# Redesigning a nanobody against a Chitinibacteraceae protein

The target is a carboxypeptidase regulatory-like domain-containing protein from Chitinibacteraceae.

Target sequence: MTRFRKMGTYGALWLALAAPLFAADPAAQPNFVTGGVGDEELASLNAVKPQYNVRLLLTQKDGAYIAGVPVTIVDRKGATVLEAESKGPHLFVQLPDGSYRISATYEGKTLARSVSVKGNAARNVHFAW

Starting nanobody, numbered sequentially along the chain: QVQLVESGGGLVQAGGSLRLSCAASGRTSSIFSMGWFRQAPGKEREFVAVVFWLGGITDYAHSVKGRFTISRDNAKNTVYLQMNSLKPEDTAVYYCAVITPGSKSGKYDYWGQGTQVTVSS

A model of the two together, with the target as the first chain:
């Protein structure tokens, strides 16, 4: 776990990477995927789900789904491992063994959960607002 | 398009149990979640339970947690609500609802006609 940085990209090299973050190339980011809006995205997420050991579900309390949620994951030392915006109710990430704190914000309310990642055991985390 | 048909409602004494079923037809591969809601006379419809298709996570309204269990049948496009330790306050019309992945704003797109549950004291 020598280097992590936030976010995936859409299309061209992210011009937002000119922002203040220490961007590593995409291969150095933790592997993550987000989406689930529409049949094709949901099917794609289902197909790749086993490749990710931390799996977020983002909804309102009654189960209505949410997108556009800023998600931050920090490790035990407080270093940012992931900084991404959800593109649907699902965000899956592959993290090395360790302890992490996951934060998600919707409509000004931040929810947080601590997770321990060990081996290939999947961690399902449901944030409901 | 998804069509929902509820069944299993009826009259039961307090402390009893009922099992509701909701059969979905149509494009079930396009389901994000299925849930149960209820509406008592003169009250707003309220959330009861939900199951999310990808991952199988379930969640419940506080008032029913520990007494009600939502489940789905992987071989059929059916969800169930097992209702135990029923109270007169559980008396309502129970509706099944579904969110599809194409839903605008992520809200429940399709609703069943409802099934009456009456719990006598």
């Amino acid at each position: 776990m020598t280097r992590f940085r936030k976010m995936g990209t859409y299309g061209a090299l992210w011009l937002a990477l000119a922002a203040p973050l220490f961007a590593a190339d995409p291969a150095a980011q933790p592997n993550f995927v987000t989406g689930g809006v529409g049949d094709e995205e949901l099917a794609s997420l289902n197909a790749v789900k086993p490749q990710y050991n931390v799996r977020l579900l983002l909804t309102q309390k009654d189960g209505a789904y949410i997108a556009g949620v800023p998600v931050t994951i920090v490790d035990r030392k407080g270093a940012t491992v992931l900084e991404a915006e959800s593109k649907g109710p699902h965000l899956f990430v592959q993290l090395p063994d360790g302890s992490y704190r996951i934060s998600a914000t919707y409509e000004g309310k931040t929810l947080a959960r601590s997770v321990s990642v060990k081996g290939n055991a999947a961690r399902n985390v449901h944030f409901a607002w | 398009q998804v069509q929902l048909v509820e069944s299993g409602g009826g009259l039961v004494q307090a402390g009893g149990s009922l099992r509701l079923s909701c059969a979905a037809s149509g494009r079930t591969s396009s389901i994000f979640s299925m849930g149960w809601f209820r509406q008592a006379p003169g009250k707003e419809r309220e959330f009861v339970a939900v199951v999310f298709w990808l991952g199988g996570i379930t969640d419940y309204a506080h008032s029913v947690k520990g007494r009600f269990t939502i489940s789905r049948d992987n071989a059929k496009n059916t969800v169930y609500l097992q209702m135990n330790s029923l109270k007169p306050e559980d008396t309502a019309v129970y509706y099944c609802a579904v969110i599809t992945p194409g839903s605008k704003s992520g809200k429940y797109d399709y609703w069943g006609q409802g099934t009456q549950v009456t719990v006598s004291s």

All structures and binding effects described here, however reasonable they look, are computed rather than measured.

## V50N + F52Y

In the binder's CDR2, Val50 touches target Gly63, while Phe52 lies against target Leu57, Thr59, Gly63 and His126. What happens when both become more polar?

Predicted affinity is much lower, and the starting design remains the template. No reliable pose emerges. Burying polar groups may be costly here, though neither replacement can be blamed alone.

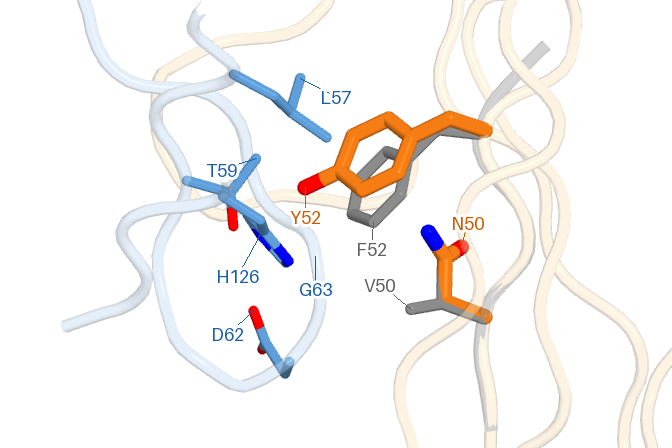
V50N + F52Y overlaid on the earlier pose near target Leu57, Thr59, Gly63 and His126, with old side chains gray, new ones orange and target residues blue. Each close-up shows one of several predicted models, with close polar atoms joined by dashes; only those that persist from model to model count as bonds in the text.

## I99F

Binder Ile99, in CDR3, rests on target Ala64 and Tyr65. How does phenylalanine fare in its place?

It is predicted to destabilize the complex severely and is dropped. The binder cannot be placed with confidence, so it is only an inference that the ring is too bulky.

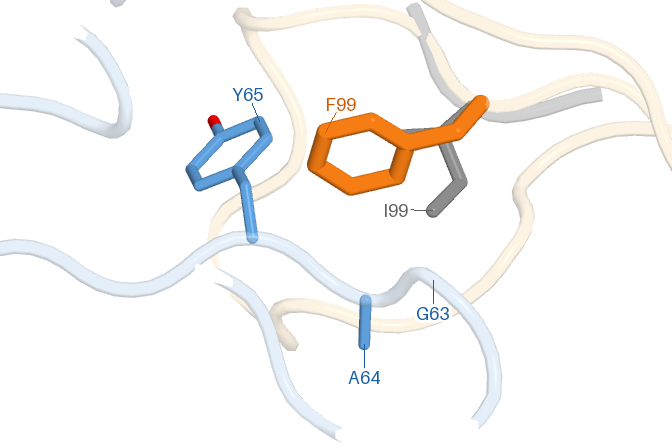
I99F overlaid on the earlier pose beside target Gly63, Ala64 and Tyr65.

## D59S

Binder Asp59, in CDR2, sits against target His126. What does a small, neutral serine do here?

The replacement is expected to reduce affinity sharply, leaving the template unchanged. There is no trustworthy pose to inspect, but the lost charge or reach may matter.

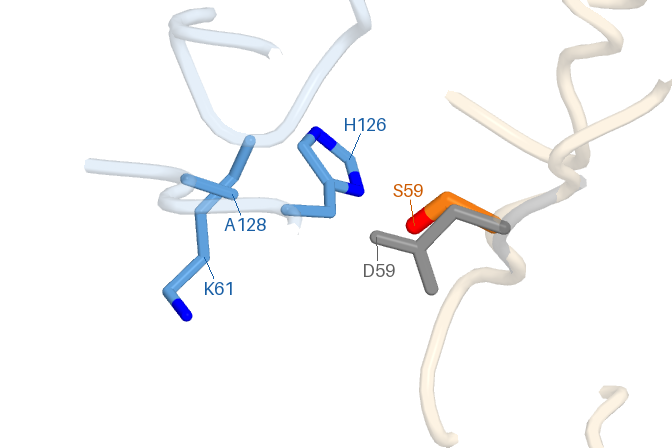
D59S overlaid on the earlier pose near target Lys61, His126 and Ala128.

## L54F + D59E

In CDR2, binder Leu54 touches target Leu42, Asn46, Lys49, His90 and Phe92. What if it becomes aromatic while Asp59, beside target His126, lengthens to glutamate?

The modelled interface improves greatly, and both replacements enter the template. Phe54 keeps target His90 and Phe92 and exchanges the others for Arg55, Leu57 and Asn124. Glu59 adds a hydrogen bond to target His126. The broad ring, the longer acid or both apparently outweigh packing lost at binder Phe32, Phe37 and Ile57.

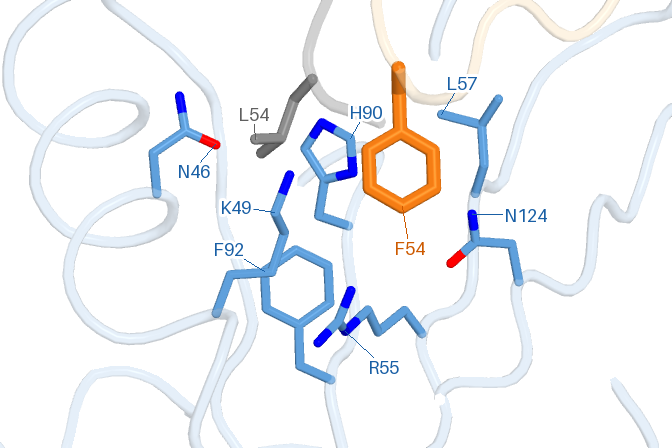
L54F among target Lys49, Arg55, Leu57, His90, Phe92 and Asn124.

## G106Y

Binder Gly106, in CDR3, forms a backbone-to-backbone hydrogen bond with target Tyr65. What follows from giving it a large side chain?

The change is predicted to be very harmful and is not kept. Tyr106 contacts target Tyr65, Ile66 and Ala67, but the backbone bond disappears. Glycine probably permits a close approach that added packing cannot replace.

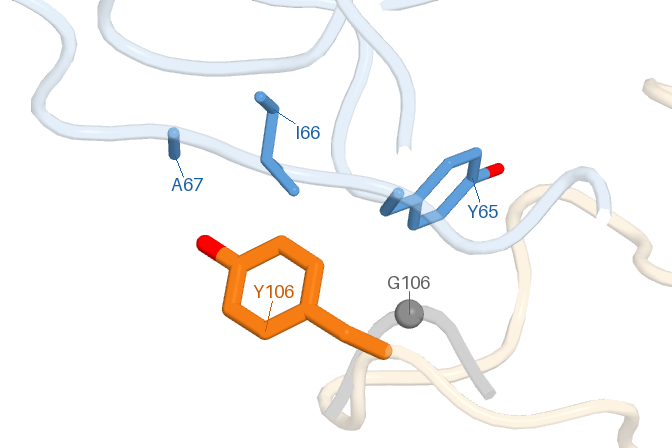
G106Y beside target Tyr65, Ile66 and Ala67.

## F32Y + P101L

Binder Phe32, in CDR1, contacts target Leu57, Thr59, Tyr65 and Pro89. Pro101, in CDR3, touches target Gly38 and Leu42, and its backbone hydrogen-bonds to Gly38 and Tyr65. How do tyrosine and leucine compare?

Predicted affinity is far lower, so the template stands. Tyr32 gains a hydrogen bond to target His90 but leaves Leu57 and Thr59, while binder Leu101 lacks proline's backbone bonds. Either loss could be responsible.

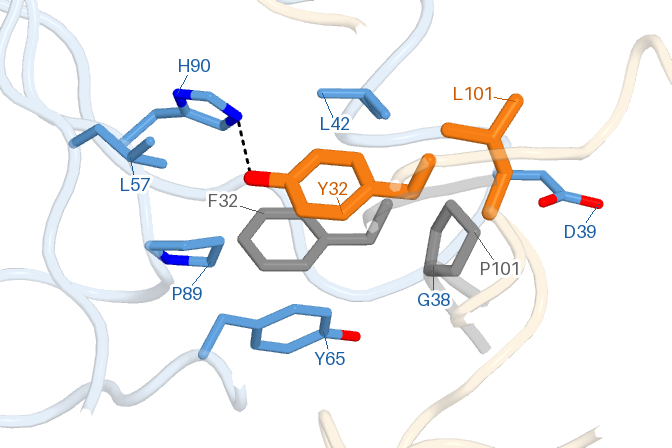
F32Y + P101L with target Gly38, Leu42, Leu57, Tyr65 and His90.

## I57F + G106W

Binder Ile57, in CDR2, touches target His126, and binder Gly106 pairs with the backbone of target Tyr65. What if both become aromatic?

The modelled interface deteriorates badly, with no dependable pose, and the pair is discarded. Given G106Y, tryptophan is the likelier cause, although this trial cannot separate the two.

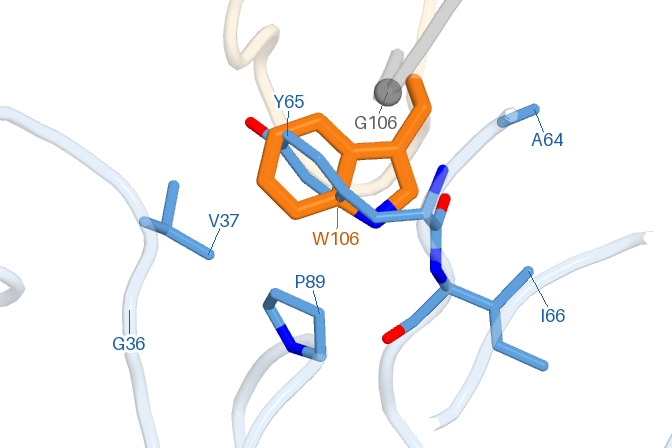
G106W overlaid on the earlier pose near target Val37, Ala64, Tyr65 and Ile66.

## P101Y

Binder Pro101 still meets target Gly38, Leu42 and Tyr65. What does tyrosine do in this position?

It is expected to enhance affinity and joins the template. Tyr101 gives up the bond to target Tyr65 but preserves the one to Gly38. It also lies against target Gly36, Leu42 and His90 and hydrogen-bonds to that histidine. A long ring with a polar tip seems to suit this partly greasy, partly polar patch.

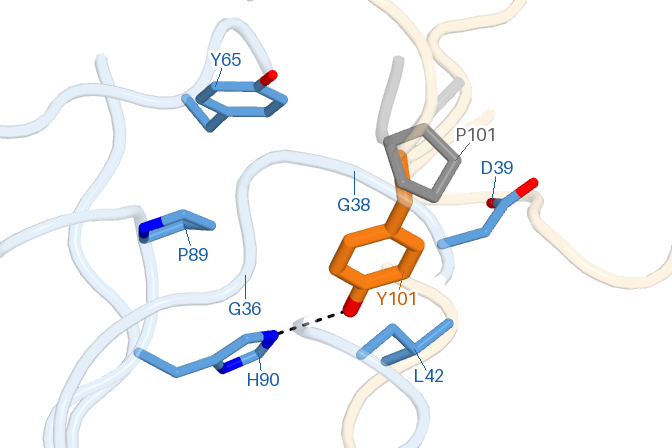
P101Y among target Gly36, Gly38, Leu42, Tyr65 and His90.

## S30W + Y101I

Binder Ser30, in CDR1, hydrogen-bonds to target Asp39, as binder Tyr101 does to target His90. How do more hydrophobic residues perform at both sites?

They are predicted to destabilize the complex strongly, and neither is retained. Trp30 merely leans on target Asp39, while Ile101 holds target Gly38 and Leu42 but misses Gly36 and His90. Binder Ser33 also loses its bond to target Gly63. The missing hydrogen bonds plausibly contribute.

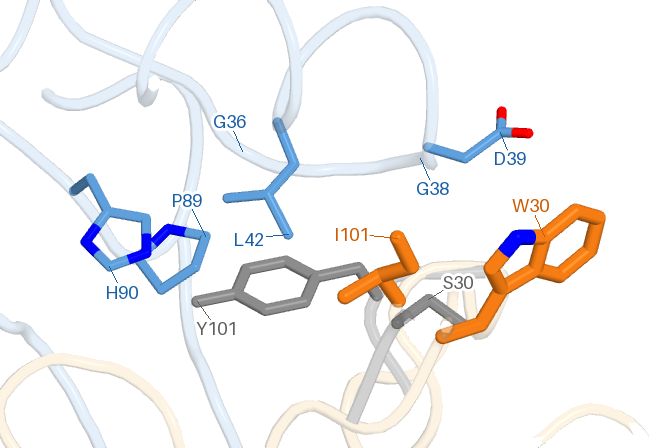
S30W + Y101I with target Gly36, Gly38, Asp39, Leu42 and His90.

## S33N + E59S

Binder Ser33, in CDR1, hydrogen-bonds to the backbone of target Gly63, and Glu59 engages target His126. What comes of lengthening the first and shortening the second?

The pair is predicted to be very harmful and is set aside. Asn33 keeps its bond, whereas Ser59 leaves target His126 and bonds to the backbone of Lys61. Together with D59S, this suggests that position 59 needs to reach the histidine, though asparagine may also carry a cost.

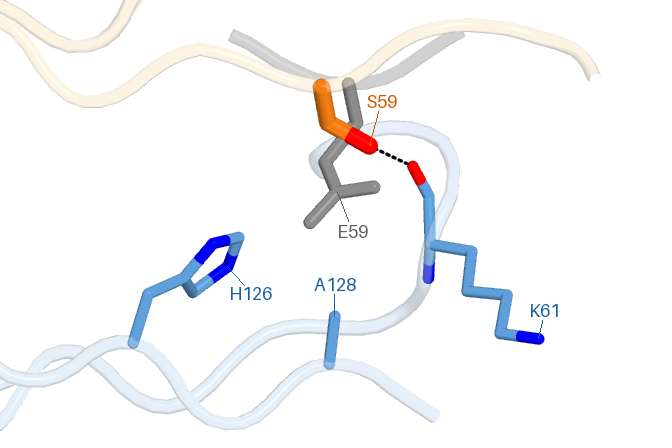
E59S near target Lys61, His126 and Ala128.

## Y101L + S103L

In CDR3, binder Tyr101 meets target Gly36, Gly38, Leu42 and His90, while the backbone of binder Ser103 bonds to target Tyr65. What if both become leucine?

Predicted affinity is much lower, and the template is unchanged. Leu103 keeps its backbone bond, but Leu101 touches only target Leu42 and Tyr65, without tyrosine's hydrogen bonds. That points tentatively to position 101.

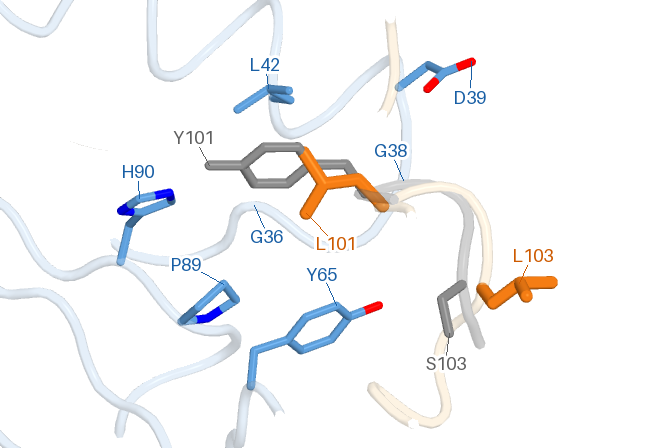
Y101L + S103L with target Gly38, Leu42, Tyr65 and His90.

## S30N

Binder Ser30 hydrogen-bonds to target Asp39. How does an amide compare with its hydroxyl?

The replacement is predicted to be harmless but offers no clear gain, so serine stays. Asn30 maintains the bond and adds some packing against the same aspartate, suggesting that either small donor serves.

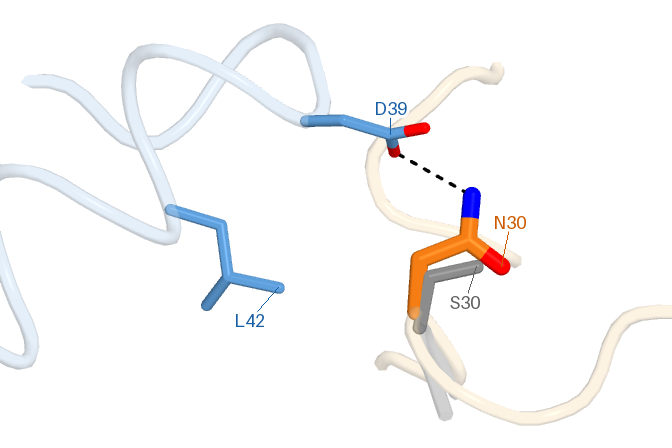
S30N beside target Asp39 and Leu42.

## F32G + Y108F

Binder Phe32 covers target Leu57, Thr59, Tyr65 and Pro89. Tyr108, in CDR3, touches target Asp62 and bonds to its backbone. What happens without the first residue's ring and the second's hydroxyl?

This is expected to reduce affinity greatly, and both residues stay as they were. No convincing pose is found. A cavity at position 32 is a reasonable explanation, but the hydroxyl could matter too.

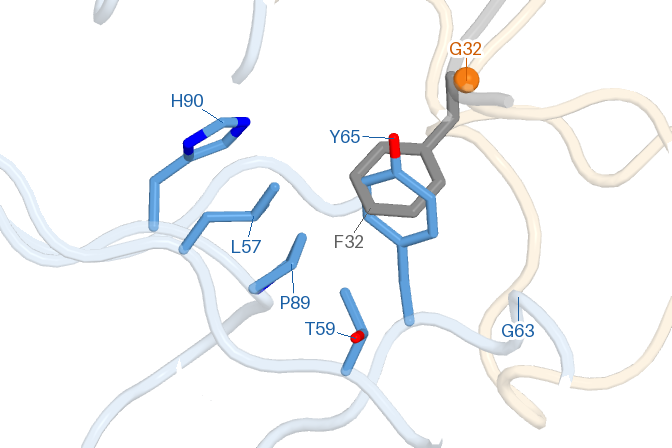
F32G overlaid on the earlier pose near target Leu57, Thr59, Tyr65 and Pro89.

## I57F + G102S

Binder Ile57 contacts only target His126, and Gly102, in CDR3, just grazes target Gly38 and Asp39. What does enlarging both do?

The pair is predicted to stabilize the complex and is carried forward. Phe57 spreads across target Asn124, Val125 and His126, while Ser102 hydrogen-bonds to target Asp39. Binder Glu59 loses its hydrogen bond to target His126 but stays against it and now touches Lys61. Wider packing, the new polar link or both may explain the gain.

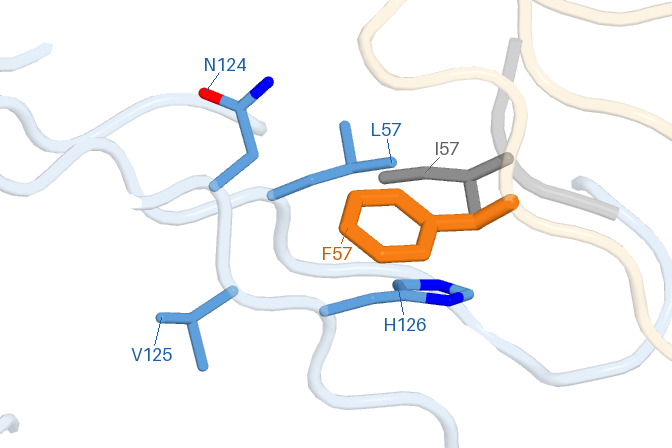
I57F with target Leu57, Asn124, Val125 and His126.

## F57I + Y101G

Binder Phe57 spans target Asn124 to His126, and binder Tyr101 lies on target Gly36, Leu42 and His90. What if both are made smaller?

The modelled interface deteriorates markedly, so both rings remain. Ile57 reaches only target His126, and Gly101 retains only the backbone bond to target Gly38. Lost ring contacts probably matter, and the return of binder Glu59's hydrogen bond to target His126 does not compensate.

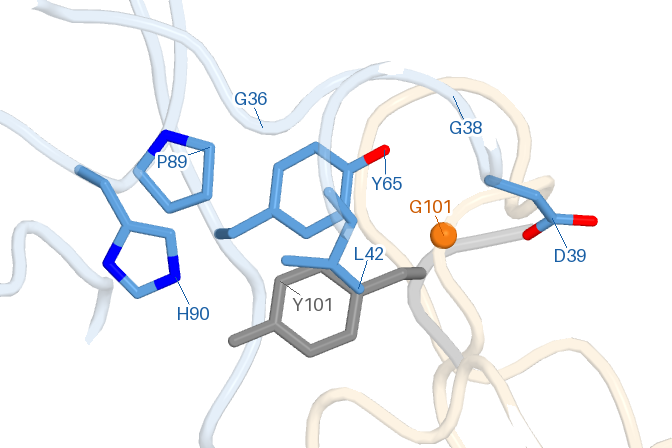
Y101G among target Gly36, Gly38, Leu42 and His90.

## What the predictions favor

The best design carries L54F + I57F + D59E + P101Y + G102S. Its interface is modelled with confidence, and its predicted affinity is far higher than that of the starting nanobody.

Final sequence: QVQLVESGGGLVQAGGSLRLSCAASGRTSSIFSMGWFRQAPGKEREFVAVVFWFGGFTEYAHSVKGRFTISRDNAKNTVYLQMNSLKPEDTAVYYCAVITYSSKSGKYDYWGQGTQVTVSS

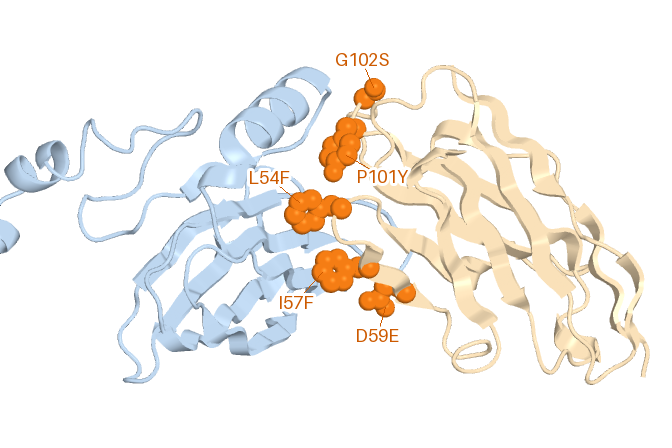
The whole final complex, with the target pale blue, the binder pale orange and side chains that differ from the start as orange spheres.

The predictions favor aromatic binder residues across the target's Leu57, His90 and His126 surface: phenylalanine at 32, 52, 54 and 57, and tyrosine at 101. Only Tyr101 is supported by a single replacement, while the others rest on paired changes.

Around these rings, the favored binder has an acid at 59 that reaches target His126, and small hydrogen-bond donors at 30 and 102 facing target Asp39. It keeps Ile99 and Gly106, along with the backbone bonds from 101 and 106 to target Gly38 and Tyr65.

The models argue against rings at binder positions 99 and 106 and serine at 59. Less directly, they disfavor added polarity at 50 and 52, and leucine, isoleucine or glycine at 101. Extra bulk appears most useful where it reaches new surface while preserving the backbone pairing between the two proteins.